User: The target is a histidine phosphatase family protein from Alphaproteobacteria.

Target sequence: MKRLAILRHGKSSWADAGMDDFERPLSDRGRKAAGRVGEELKARKLHFDLVLASAATRVRETVAGVGEEYKLGPDVRFDDELYGASEEMLLAVIRALPEKMQSALIVGHNPGLEQVVAALTRNDAAGLRDRVEGKFPTAALAVIDLPVEQWEAVEVGVGTIVELIVPRELD

Starting binder: MIKKFDDEDEFEDYLEDLLDIMMYLIIREGGVDLSDPEDKEEFKEAMKDFVDNKRKNKKEYIR

The two are predicted to dock like this:
């Protein structure tokens, strides 16, 4: 059994229209949402052996905001290749995760994240997948249990969403 | 046909989705050469105008 979590960056700021999209920071609301995700991870005792994140500023700031409330794990890596990554690229990244890692968190951008969550998972008794379908908003985090012994064996349609955090719905 | 949202938070999520989709399409499908300084500046201005227009008309999107 492998555990994969998918986190979309928090809401970004549009205050500086002359800024490159890659460098666009979180808004104040986005920073608060990142903190709430951290608080929820702490409350649920969710741990990750590896965090793999887009190097875009809004993702780096999301990871930092989560980390202020709850240590994400021993190994956090930023990779430019995750910026605007497609569903296919994300599946390849997941299948290439180090086999010694039992849990991983991927932090990035839609539409790739929403698509990969939908592609990896099947319907669950709690209806969490139904809530995600077409609705993976900023700062949403889905935890997926994958019934595989190795990351390289991950297939579409076999995972189950076991946790769903949507910060704006917590209040 | 204009989609209506319950509040400003949903509207802001819609904007974030549109912009992520636009950047995804540019990165994966092409159409704008971000390595060309002129194309890059034109794209930045187009994104700014797009966001400003959506925000100026925000009330048309909220119930």
């Amino acid at each position: 059994m492998k555990r994969l979590a998918i986190l979309r960056h928090g809401k970004s700021s549009w205050a500086d229209a002359g800024m490159d999209d890659f460098e666009r920071p979180l808004s104040d609301r986005g920073r608060k949402a990142a903190g709430r995700v951290g608080e929820e991870l702490k409350a649920r005792k969710l741990h990750f052996d590896l965090v793999l994140a887009s190097a875009a500023t809004r993702v780096r700031e999301t990871v930092a905001g989560v980390g202020e409330e709850y240590k994400l794990g021993p190994d956090v890596r930023f990779d430019d290749e995750l910026y605007g990554a497609s569903e296919e690229m994300l599946l390849a990244v997941i299948r290439a995760l180090p086999e010694k890692m039992q849990s991983a968190l991927i932090v990035g951008h839609n539409p790739g994240l929403e698509q990969v969550v939908a592609a990896l998972t099947r319907n669950d008794a709690a209806g969490l997948r139904d809530r995600v379908e077409g609705k993976f908003p900023t700062a949403a985090l889905a935890v997926i249990d994958l019934p595989v012994e190795q990351w390289e064996a991950v297939e579409v349609g076999v995972g189950t969403i076991v946790e769903l955090i949507v910060p704006r719905e917590l209040d | 046909m204009i989609k209506k949202f319950d509040d400003e938070d949903e509207f802001e999520d819609y904007l974030e989705d549109l912009l992520d989709i636009m950047m995804y399409l540019i990165i994966r499908e092409g159409g704008v050469d971000l390595s060309d300084p002129e194309d890059k500046e034109e794209f930045k201005e187009a994104m700014k105008d797009f966001v400003d227009n959506k925000r100026k008309n925000k009330k048309e999107y909220i119930r």

Advisor: All structures and binding effects discussed here are computed predictions, not experimental measurements.

User: What does E10->A, in the binder's first helix, do?

Advisor: Predicted affinity increases, and this variant becomes the working design. The starting binder cannot be placed reliably on the target, and A10 makes no lasting contact, so the contacts leave the gain unexplained.

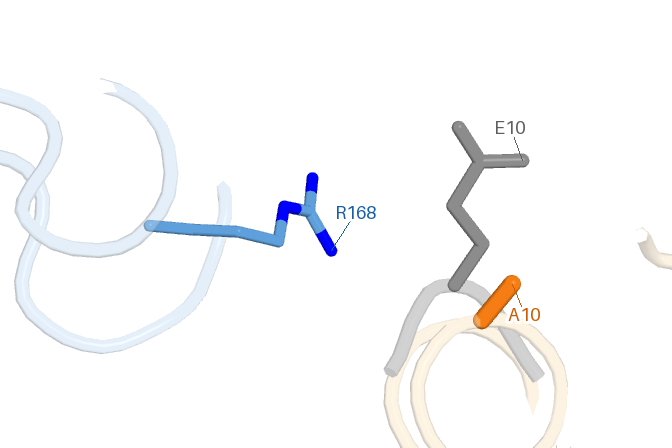
The E10->A swap near target R168, with the old side chain gray, the new one orange and target residues blue. These views use one predicted model apiece and draw its polar contacts as dashes; the text follows the consensus of the predictions, so the two can differ.

User: What about D9->E, D20->T and R28->H in helix 1, with V51->L in helix 2?

Advisor: The modelled interaction gets much weaker, with no reliable pose, so the swaps are dropped. Binder D20 normally forms salt bridges with target R8 and R58 and a hydrogen bond with target H9. Uncharged threonine cannot replace those bridges, a plausible cause, though no swap is isolated.

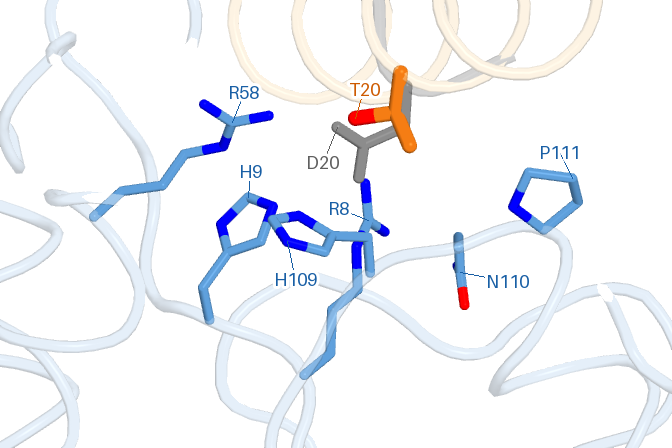
D20->T overlaid on the earlier pose, with target R8, H9 and R58.

User: And V51->Q alone?

Advisor: It is expected to enhance affinity, and it is kept. Both side chains rest against target W14, but glutamine adds reach and a polar tip. Elsewhere, binder L34 and F43 settle against target Y83 and binder D9 pairs with target K11, while some helix 2 contacts disappear. The benefit may come from this reseating.

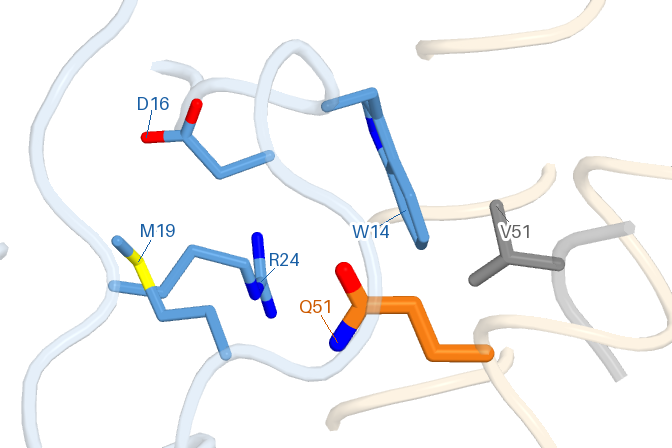
V51->Q with target W14, D16, M19 and R24.

User: What if that position changes again, with Q51->M?

Advisor: Predicted affinity decreases, so glutamine stays. Methionine still touches target W14, but binder D9 loses target K11 and R29, and binder E12 leaves W14, despite new contacts elsewhere. Since valine also trails glutamine, this position seems to prefer a polar group.

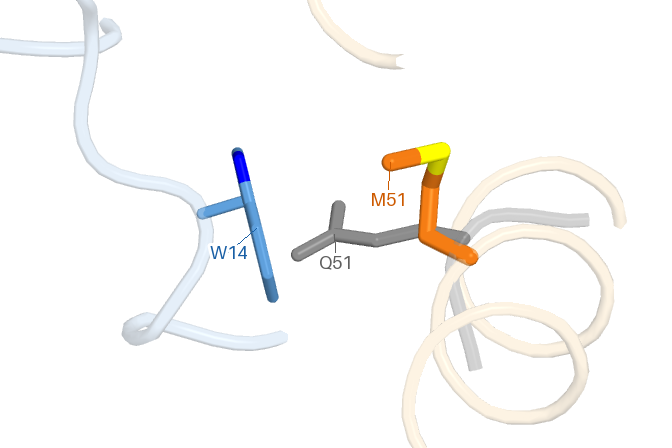
Q51->M beside target W14, with the earlier binder overlaid on the new pose.

User: How do K48->R and R55->L fare in helix 2?

Advisor: The modelled interaction gets much stronger, and both join the working design. Binder R48 lies against target G18, as lysine does. Binder L55 only grazes target W14, giving up arginine's hydrogen bonds to the backbone of target W14 and A15. Meanwhile, target R24 trades a salt bridge with binder E16 for a hydrogen bond with binder Q51. That rearrangement may help, but neither swap can be credited alone.

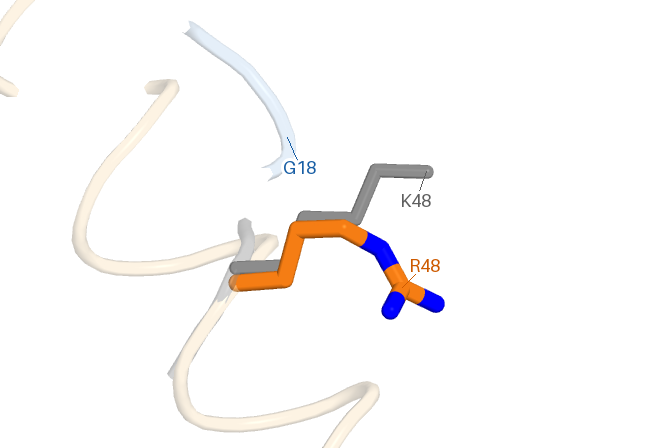
K48->R beside target G18.

User: What does D9->E do by itself?

Advisor: Predicted affinity is essentially unchanged, and D9 stays. The longer acid keeps the backbone hydrogen bond to target K11 and the salt bridge with target R29. It exchanges the K11 salt bridge for packing against R29, apparently an even trade.

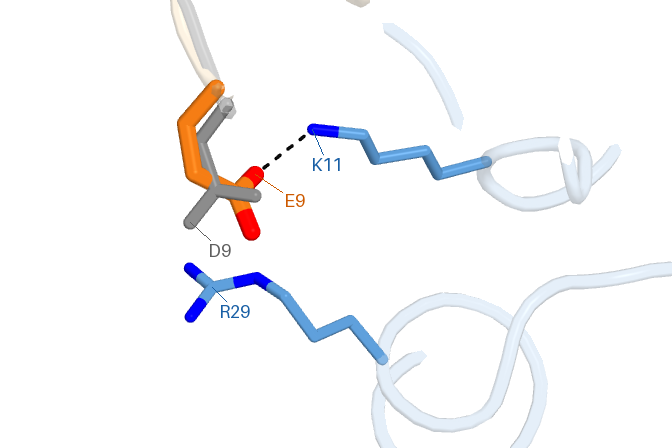
D9->E with target K11 and R29.

User: What about E16->I with R28->Q, both in helix 1?

Advisor: The pair is expected to reduce affinity sharply and is dropped, with the pose now uncertain. Binder E16 nestles among target H9, K11, S12, W14 and T138, hydrogen bonding to the side chain and backbone of S12. Isoleucine cannot make those bonds, which may matter more than disturbing binder R28's contact with target M89.

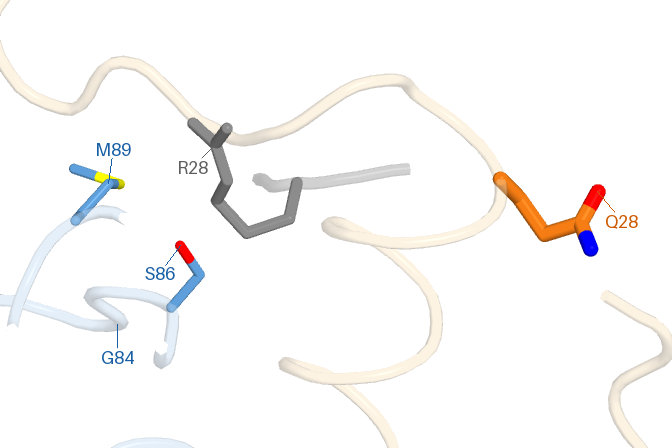
R28->Q overlaid on the earlier pose, with target G84, S86 and M89.

User: And E16->D with M23->I, in the same helix?

Advisor: The modelled interaction gets weaker, so neither is kept. Binder D16 preserves the bonds to target S12 but no longer reaches target H9, K11 or W14. Binder I23 touches target Y83 but loses methionine's contacts with target G84 and H109. Shorter reach at either position could be responsible.

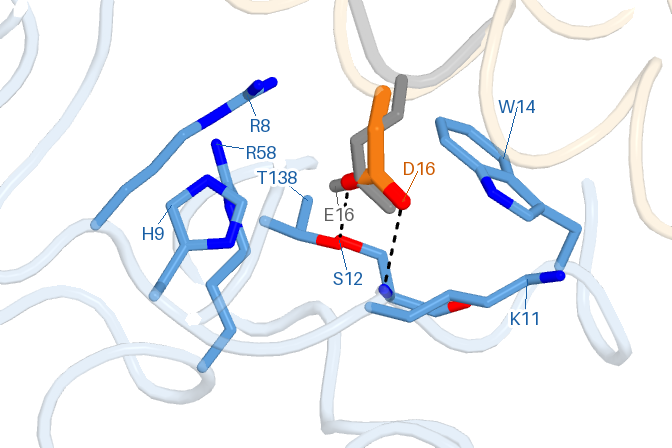
E16->D with target H9, K11, S12, W14 and T138.

User: What happens with E12->L, E16->F and Y24->F in helix 1, plus R48->F in helix 2?

Advisor: Predicted affinity decreases steeply, no dependable pose emerges, and the set is discarded. The swaps remove the acids behind binder E12's salt bridge with target K11 and binder E16's bonds to target S12. Hydrophobic replacements probably suit this polar patch poorly, though the changes at binder Y24 and R48 may contribute.

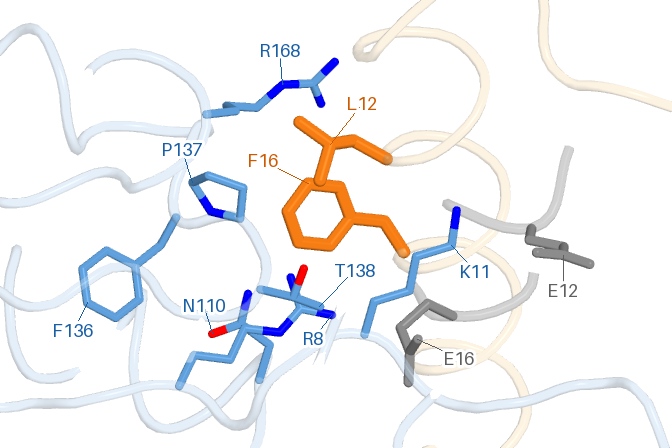
E16->F and E12->L overlaid on the earlier pose, with target R8, K11 and T138.

User: How about E12->R, D17->N, F43->Y and D52->S, across both helices?

Advisor: These are expected to reduce affinity greatly, leaving the binder without a clear placement, and none is adopted. Binder E12 pairs with target K11, and binder D17 with target R8. Reversing one charge and neutralizing the other plausibly undermines that attraction, while the helix 2 swaps cannot be judged separately.

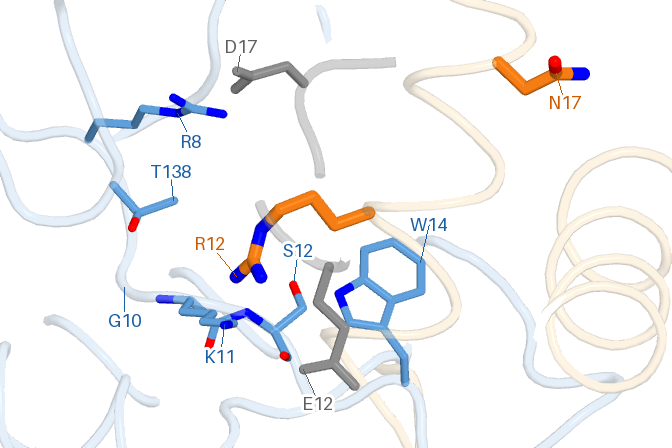
E12->R and D17->N overlaid on the earlier pose, with target R8, K11 and W14.

User: And E16->D, D20->N, Q51->M and L55->F together?

Advisor: The modelled interaction gets far weaker and the pose is unresolved, so the working design stands. Asparagine lacks the charge binder D20 offers target R8 and R58, and methionine cannot replace binder Q51's hydrogen bond to target R24. Shortening binder E16 may add to the cost.

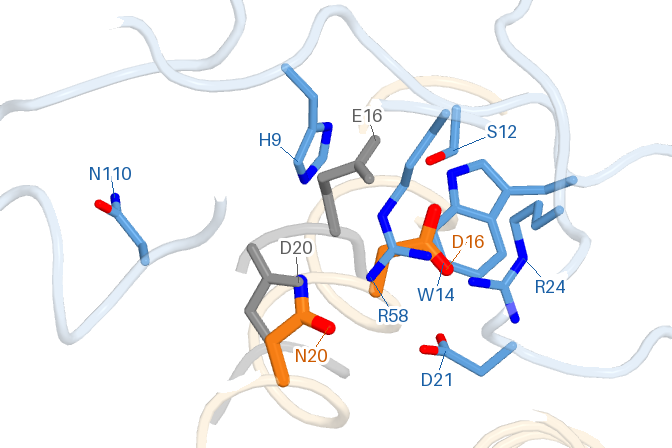
E16->D and D20->N overlaid on the earlier pose, with target H9, S12 and R58.

User: What about E12->F, E16->I, D17->E and L55->I?

Advisor: Predicted affinity again decreases sharply, without a trustworthy pose, and the swaps are set aside. Hydrophobic residues once more replace the binder acids facing target K11 and S12, the likeliest problem. This says little about whether binder E17 could still pair with target R8.

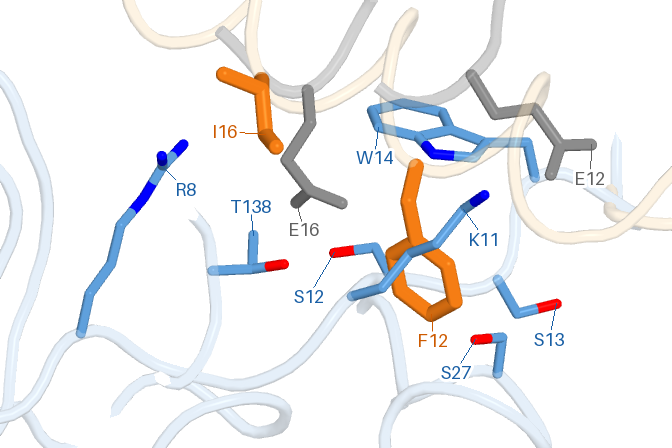
E16->I and E12->F overlaid on the earlier pose, with target K11, S12 and W14.

User: What does L34->S do, in the loop between the binder's helices?

Advisor: It is expected to reduce affinity, so leucine stays. Binder L34 leans on target Y83, whereas small, polar serine holds no contact. This single swap suggests that hydrophobic cover for the ring matters.

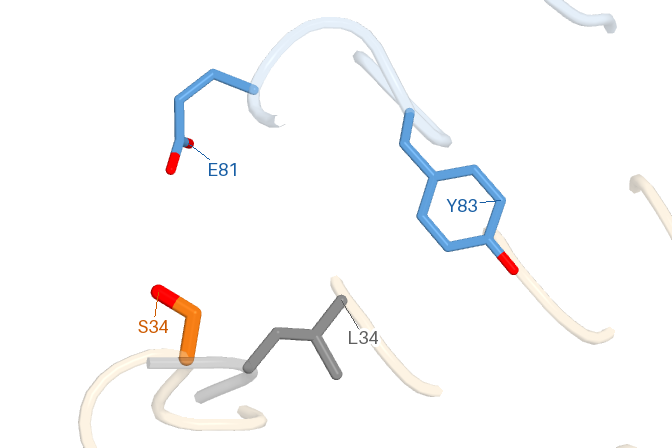
L34->S with target E81 and Y83.

User: And M1->G at the binder's N-terminus and D9->E, with F43->Y and A46->I in helix 2?

Advisor: Predicted affinity increases, and all four are carried forward. Binder Y43 keeps phenylalanine's packing against target Y83 and adds a hydrogen bond to it. Binder E9 repeats its earlier, neutral trade, while positions 1 and 46 make no persistent target contact before or after. The new hydroxyl is a plausible contributor, but its effect is not isolated.

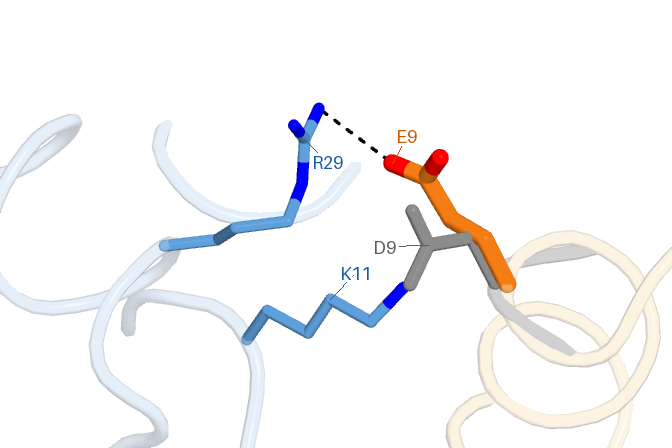
D9->E with target K11 and R29.

User: What about D17->F in helix 1 with L55->F in helix 2?

Advisor: The modelled interaction gets much weaker, and both are dropped. Binder F55 gains packing against target W14 and A17, but binder F17 loses aspartate's salt bridge with target R8 and finds no replacement. Binder E9, E16 and Q51 each lose a contact too. The missing charge may outweigh the added packing.

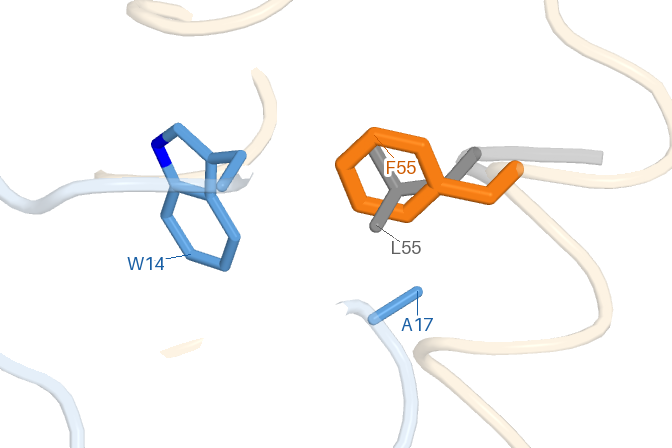
L55->F with target W14 and A17.

User: How do K3->P near the N-terminus, L19->M and R28->N in helix 1, and D52->K in helix 2 fare?

Advisor: They are expected to enhance affinity and enter the working design. Binder position 3 stays off the interface, and binder M19 meets target W14 as leucine does. Binder N28 retains a hydrogen bond to the backbone of target G84 but lets go of target Y83 and M89. Binder K52 keeps touching target A17 without aspartate's bond to target G18.

The additions come elsewhere: binder Q51 bonds to the backbone of target D16 and A17, and binder L55 reaches A17. A closer fit along this target loop may explain the gain, though no single swap can claim it.

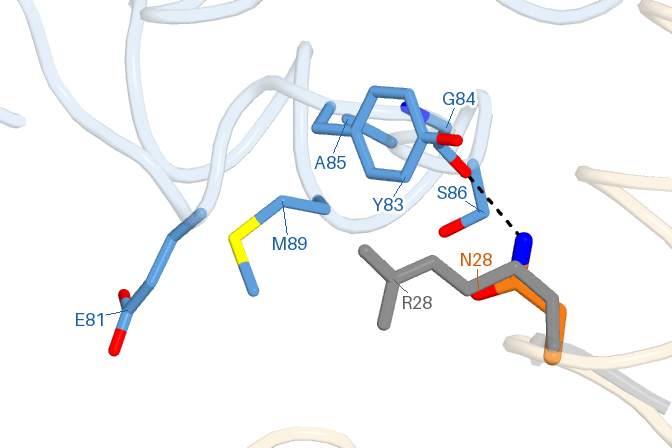
R28->N with target Y83, G84 and M89.

User: Which design is best overall, and what does this target want?

Advisor: That last variant is best, with a confidently modelled interface and far higher predicted affinity than the start.

Final binder: GIPKFDDEEAFEDYLEDLMDIMMYLIINEGGVDLSDPEDKEEYKEIMRDFQKNKLKNKKEYIR

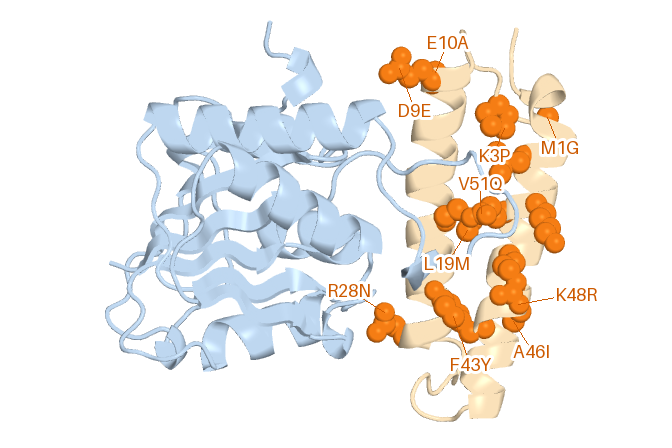
The final complex, with the target pale blue, the binder pale orange and side chains that differ from the start as orange spheres.

The predictions favor an acidic face on helix 1. Binder D17 and D20 pair with target R8, D20 also with target R58, and binder D13 with target K11 and R168. Binder position 9 accepts either acid opposite target R29, while position 16 appears to need glutamate's length and its hydrogen bonds to target S12.

Around these charges, they favor packing on two target rings: binder E12, L15, M19 and L55 against W14, and binder M23, I27, L34 and Y43 against Y83. On helix 2, glutamine is preferred at binder position 51, where it bonds to target R24 and the loop backbone, and basic binder K44 and R48 pair with the target's own D20.

They disfavor serine at binder position 34 and valine or methionine at 51. Above all, they argue against stripping acids from binder positions 12, 16, 17 and 20: every variant that does so has much lower predicted affinity, although each also carries other swaps.